Interviewer: The target is a PEGA domain-containing protein from a marine sediment metagenome: MPVTTTKIVPFLEKAELSVNTTPVKGDVAIDGKRWGKAPLLGQFAAGSYEISFGAVEGYDSPGPERVTLRAGVLIGVTAEYKGAEERRLRVRYA

The starting nanobody, numbered sequentially along its chain, is: QVQLQESGGGLVQAGGSLRLSCAASGSISSSWLVGWYRQAPGKQRELVAVIQGGDAMYADSVKGRFTISRDNAKNTVYLQMDSLRPEDTAVYYCNAFNNRNYLEAYWGQGTQVTVSS

The predicted pose of the binder on its target:
Amino acid sequence: MPVTTTKIVPFLEKAELSVNTTPVKGDVAIDGKRWGKAPLLGQFAAGSYEISFGAVEGYDSPGPERVTLRAGVLIGVTAEYKGAEERRLRVRYA
Amino acid sequence: QVQLQESGGGLVQAGGSLRLSCAASGSISSSWLVGWYRQAPGKQRELVAVIQGGDAMYADSVKGRFTISRDNAKNTVYLQMDSLRPEDTAVYYCNAFNNRNYLEAYWGQGTQVTVSS
């Protein structure tokens, strides 16, 4: 019997990303392109992305985060703004 | 650890309403993303709505028509679907995703929603 070769058809199944911020809602950019104000939900091609956060008056912004998105997987990022007089502690949930 | 059970699907005429329920057994932190996906025949599964704490997020195709909510006392997430259209016809799946452990996700078995014209 001939061997049946399974064709691996390259297809791009988009990854899903949720970005939220606490205790205030900040602007979010992906690879330097403004996406919108948190909370946000969207689809992206699989790959590595840098998430950055805009300023909110009275708060220190969280630093940027790099995430790797995989097709069929939802990645959730929650970033914390600290009040301007607080020592900032940024915790990435994973 | 967590089991999800959907209910509330059925047949409804266009313009009608349905409320889907997703009852969870086991602990789900307020930081988890809990929501609904749907899959129509011949299409890829798509995210419909997700709630994290008190923050609801929606796909553009359902904004203004669907409302996700969470009842923590009943450990249940709801999807209120109003102004239903035939293109909303799909199997709807509940999902709970632990964003502290990106590999920890739970799915229900699905409930059929059919919207007739």

Designer: All structures and binding changes here come from computational predictions, not measurements.

Interviewer: The first candidate puts aspartate in place of Asn101 and threonine in place of Tyr102, both in the binder's CDR3. What happens?

Designer: Asn101 has no steady contact, while Tyr102 rests against the target's Ile75. The pair is predicted to be harmless. The binder shifts, and neither new residue holds a contact. The starting design stays as the reference, our best so far.

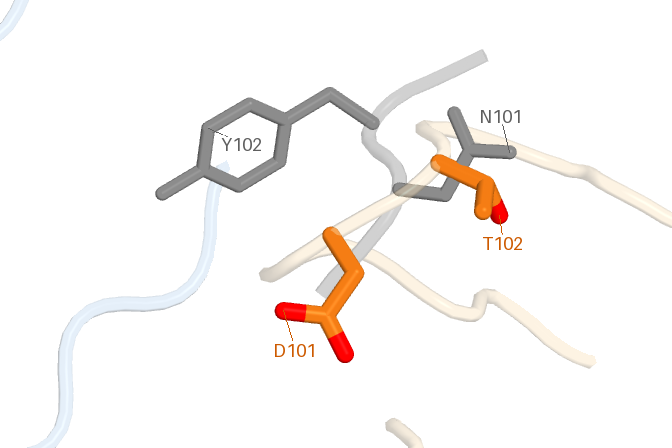
Aspartate and threonine replace Asn101 and Tyr102, with old side chains gray, new ones orange, and no target residue (blue in these close-ups) near enough to draw. Dashes in these pictures mark polar contacts in a single prediction; the description keeps to bonds found in a majority of the models.

Interviewer: What about glutamine in place of Asp55, in CDR2, with tyrosine in place of Phe97, in CDR3?

Designer: On the target, Asp55 hydrogen-bonds to Asn20, forms a salt bridge with Lys25 and touches Pro39, while Phe97 contacts Leu74. Computed binding goes down, and no reliable pose emerges. Losing the negative charge may matter, but either substitution could be responsible.

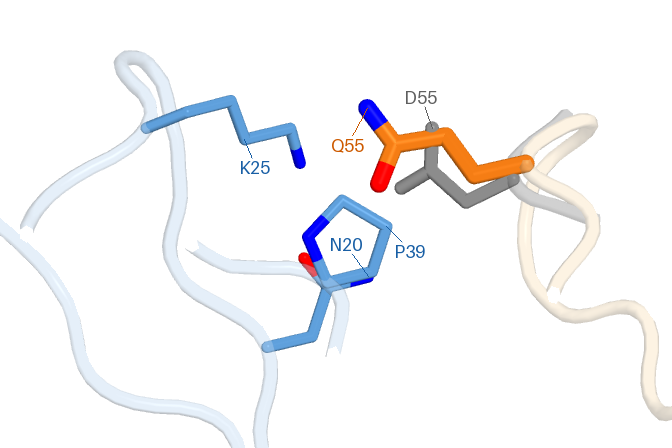
Glutamine replaces Asp55 near the target's Asn20, Lys25 and Pro39.

Interviewer: And phenylalanine in place of Met57?

Designer: This CDR2 methionine lies against the target's Pro39 and Leu41. The modelled interaction gets weaker, with the binder's placement uncertain. A rigid ring may fit poorly where a flexible chain can adapt.

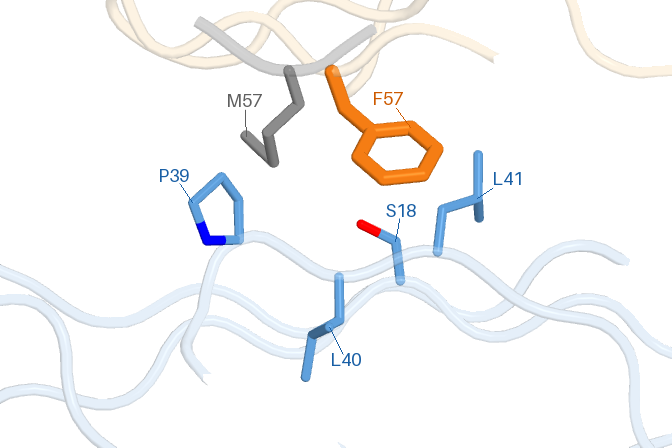
Phenylalanine replaces Met57 near the target's Pro39 and Leu41.

Interviewer: Suppose we put glycine in place of Asp55, alone?

Designer: That aspartate engages the target's Asn20, Lys25 and Pro39. This candidate is expected to be a weaker binder and has no dependable pose. Glycine offers neither the charge nor the side-chain hydrogen bond, which probably explains it.

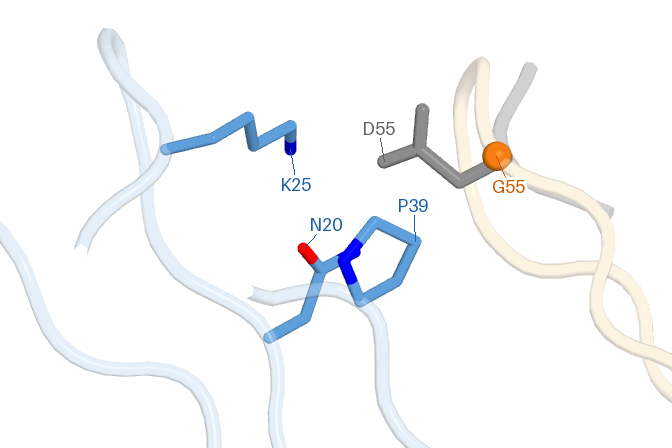
Glycine replaces Asp55 near the target's Asn20, Lys25 and Pro39.

Interviewer: How does proline in place of Asn99 fare?

Designer: Asn99, in CDR3, sits against Gly76 on a target strand. Computed binding goes up, making this the reference. Proline keeps the same contact, so the contacts don't explain the gain; perhaps its ring steadies the loop.

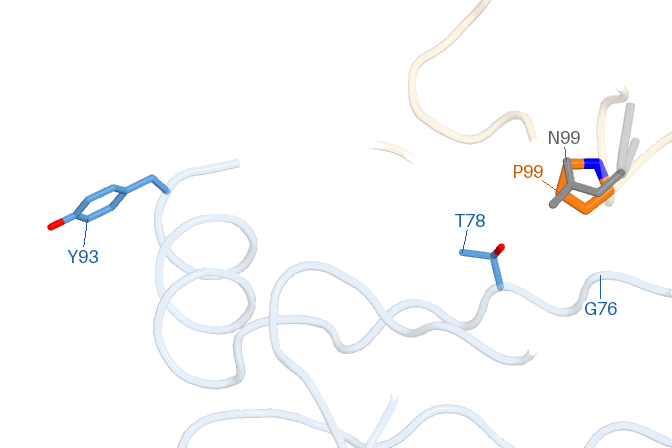
Proline replaces Asn99 near the target's Gly76 and Thr78.

Interviewer: What does valine in place of Leu33 do?

Designer: In the current reference, this CDR1 leucine only grazes the target's Ser18 and Gly76. The modelled interaction gets much weaker, and the pose becomes unreliable. Such light contacts hardly explain that, though leucine's shape may help support the binding loops.

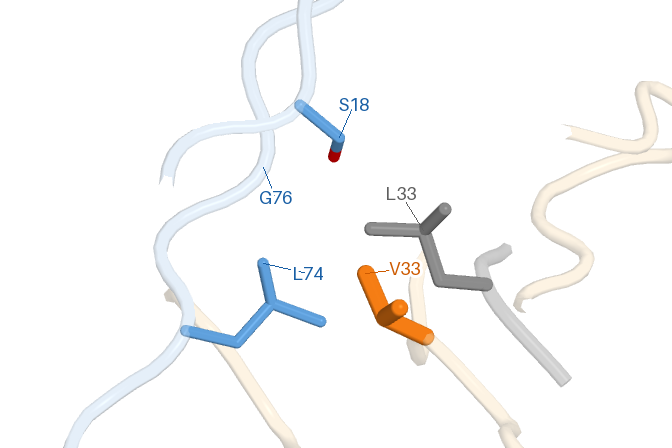
Valine replaces Leu33 near the target's Ser18, Leu74 and Gly76.

Interviewer: And leucine in place of Gln52?

Designer: Gln52, in CDR2, hydrogen-bonds to the target's Asn20 and Thr78. The substitution is predicted to be very harmful, leaving no trustworthy pose. Leucine's side chain cannot make those bonds, so it likely leaves polar partners unsatisfied.

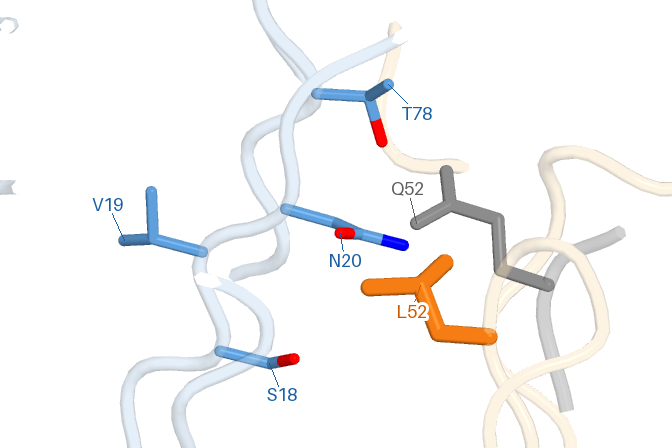
Leucine replaces Gln52 near the target's Asn20 and Thr78.

Interviewer: What about glutamine in place of Phe97?

Designer: The phenylalanine presses against the target's Leu74. Here the modelled interaction gets much stronger, and this candidate becomes the reference. Gln97 hydrogen-bonds to Leu74's backbone, the binder shifts, and its Leu33 now packs against Leu74. Glutamine seems to satisfy an available backbone group while Leu33 supplies the hydrophobic contact.

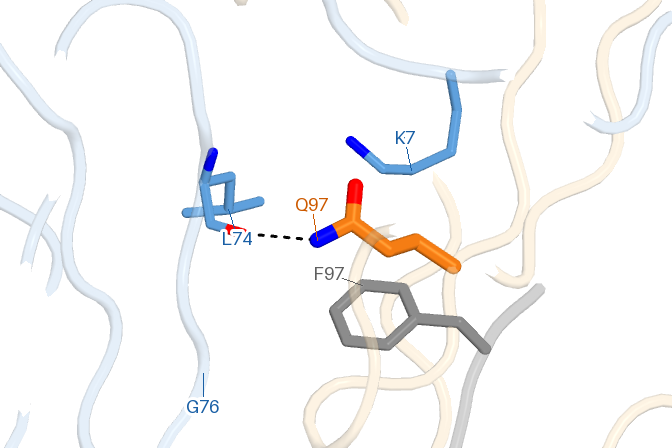
Glutamine replaces Phe97 near the target's Leu74 and Gly76.

Interviewer: Now take threonine in place of Tyr102 by itself.

Designer: By now the tyrosine touches the target's Arg70, Val73 and Ile75. Computed binding goes down. The pose moves, and threonine reaches only Ile75. The earlier pair containing this substitution looks neutral, plausibly because the tyrosine has fewer contacts to lose in the starting design.

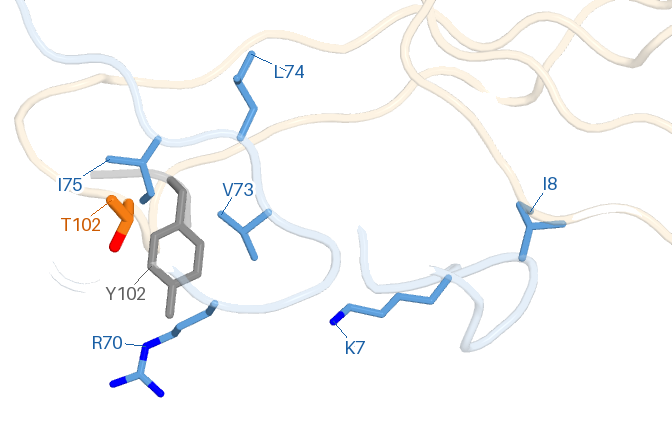
Threonine replaces Tyr102 near the target's Arg70, Val73 and Ile75.

Interviewer: How about asparagine in place of Asp55, with leucine in place of Pro99?

Designer: Asp55 still meets the target's Asn20, Lys25 and Pro39, and Pro99 touches Gly76. We expect a much weaker binder, with no settled pose. Asparagine keeps aspartate's size without its charge, and leucine lacks proline's stiffness, but I cannot separate their effects.

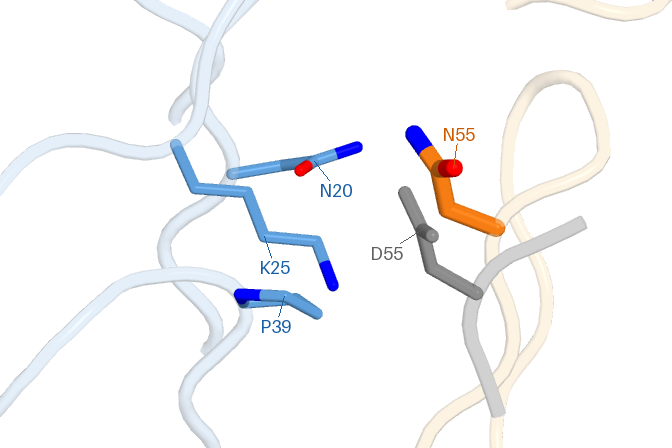
Asparagine replaces Asp55 near the target's Asn20, Lys25 and Pro39.

Interviewer: And glycine in place of Asp55, with isoleucine in place of Tyr102?

Designer: Asp55 has those same partners, and Tyr102 covers the target's Arg70, Val73 and Ile75. Computed binding goes down sharply, and the placement is again doubtful. Removing a salt bridge and a broad aromatic contact together probably costs both regions their hold.

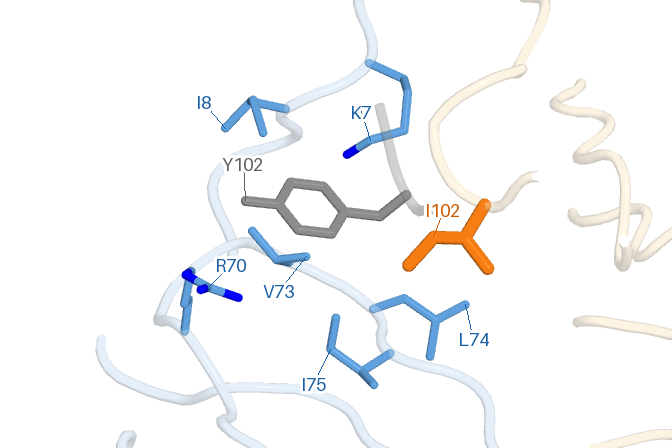
Isoleucine replaces Tyr102 near the target's Arg70, Val73 and Ile75.

Interviewer: What happens with isoleucine in place of Leu33 and aspartate in place of Tyr106?

Designer: Leu33 contacts the target's Leu74; Tyr106, in CDR3, has no regular partner. The pair is predicted to be harmful. Ile33 meets Gly76 instead, and Asp106 stays unengaged. As the binder shifts, Val50 gains the target's Leu74 and Gln52 trades its bond to Asn20 for one to Ser18, while Pro99 loses Gly76 and Tyr102 loses Val73. Either substitution might drive this rearrangement.

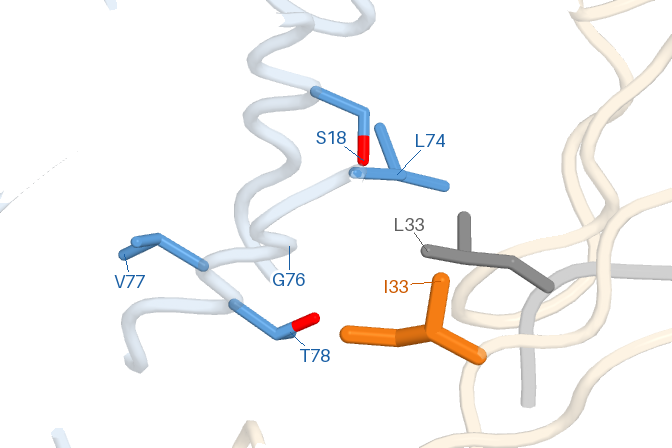
Isoleucine replaces Leu33 near the target's Leu74 and Gly76.

Interviewer: And arginine in place of Asn95?

Designer: Asn95, at the base of CDR3, makes no lasting target contact. The modelled interaction gets far weaker. Arginine just brushes the target's Val73 and Leu74, and the pose shifts: the binder's Leu33 gains Gly76 and Val50 gains Leu74, but Pro99 loses Gly76. A long, charged side chain may be awkward beside that hydrophobic patch.

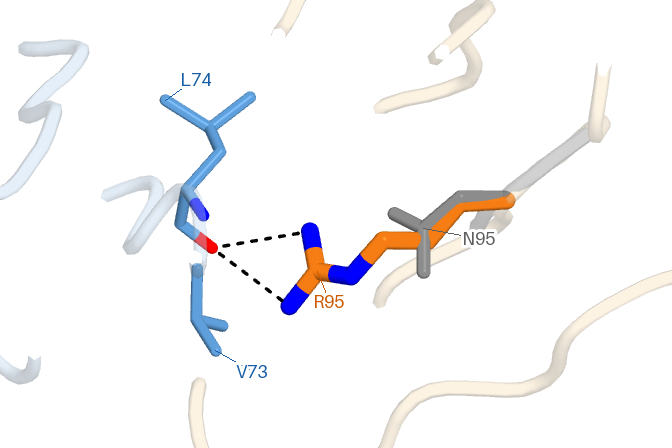
Arginine replaces Asn95 near the target's Val73 and Leu74.

Interviewer: What about leucine in place of Gly53, in CDR2, with glutamate in place of Leu103, in CDR3?

Designer: Neither original residue touches the target consistently. The pair is predicted to be helpful and carries forward as the reference. Leu53 packs against the target's Thr22, while Glu103 has no steady partner. In the shifted pose, Gln52 adds a backbone hydrogen bond to the target's Asn20, and Pro99 leaves Gly76. The added packing may help, though neither substitution is tested alone.

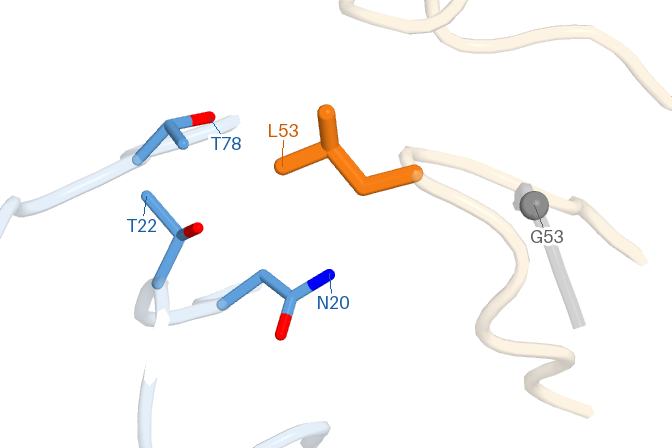
Leucine replaces Gly53 near the target's Asn20, Thr22 and Thr78.

Interviewer: How does histidine in place of Gln52 fare?

Designer: Gln52 bonds to the target's Asn20 and Thr78, with that additional backbone bond to Asn20. Computed binding goes down. Histidine keeps the backbone and Thr78 bonds, bonds to Ser18 and packs more widely, as do the binder's Leu33 and Leu53. But the side-chain bond to Asn20 disappears, Leu47 loses the target's Leu74, and Tyr102 loses Val73 and a hydrogen bond to Arg70. Those losses apparently outweigh the gains.

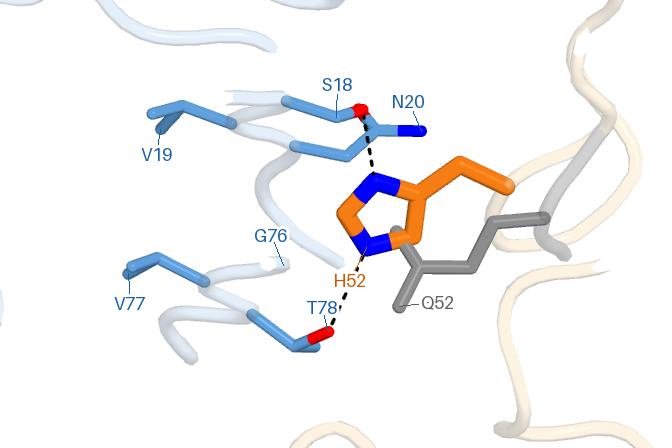
Histidine replaces Gln52 near the target's Ser18, Asn20 and Thr78.

Interviewer: And tyrosine in place of Leu33?

Designer: The leucine rests on the target's Leu74. This is expected to be a weaker binder, although tyrosine keeps Leu74, adds packing on Ser18 and Gly76, and hydrogen-bonds to Ser18. The contacts don't explain the decline. With valine also unfavorable, the site may prefer leucine's particular shape.

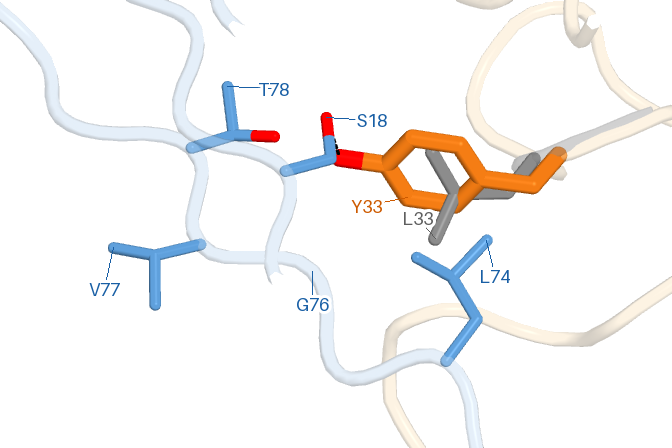
Tyrosine replaces Leu33 near the target's Ser18, Leu74 and Gly76.

Interviewer: Which design comes out best overall?

Designer: The one carrying Leu53, Gln97, Pro99 and Glu103. It is expected to be a much stronger binder than the start, and its modelled interface is confident: QVQLQESGGGLVQAGGSLRLSCAASGSISSSWLVGWYRQAPGKQRELVAVIQLGDAMYADSVKGRFTISRDNAKNTVYLQMDSLRPEDTAVYYCNAQNPRNYEEAYWGQGTQVTVSS

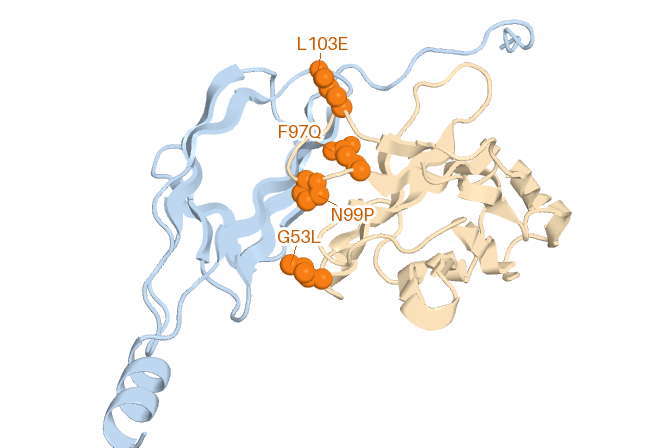
The final complex shows the target in pale blue, the binder in pale orange and the substituted side chains as orange spheres.

Interviewer: So what does this target want from a binder?

Designer: The predictions favor polar partners set among well-fitted hydrophobic contacts. In CDR2, that means Gln52 bonding to the target's Asn20 and Thr78, negatively charged Asp55 facing Lys25, and flexible Met57 against Pro39 and Leu41. Around the target's Leu74, they favor Gln97 for its backbone and Leu33 for packing, alongside the framework's Leu47. The binder's Tyr102 supplies a broad ring against the target's Val73 and Ile75, plus a bond to Arg70. Proline is favored at binder position 99, and Leu53 and Glu103 as a pair.

They argue against removing the charge at binder position 55, shrinking Tyr102, putting arginine at 95, or introducing the rings tried at 33, 52 and 57. Valine at 33 and leucine at 52 fare especially poorly. Extra contacts alone do not ensure stronger predicted binding.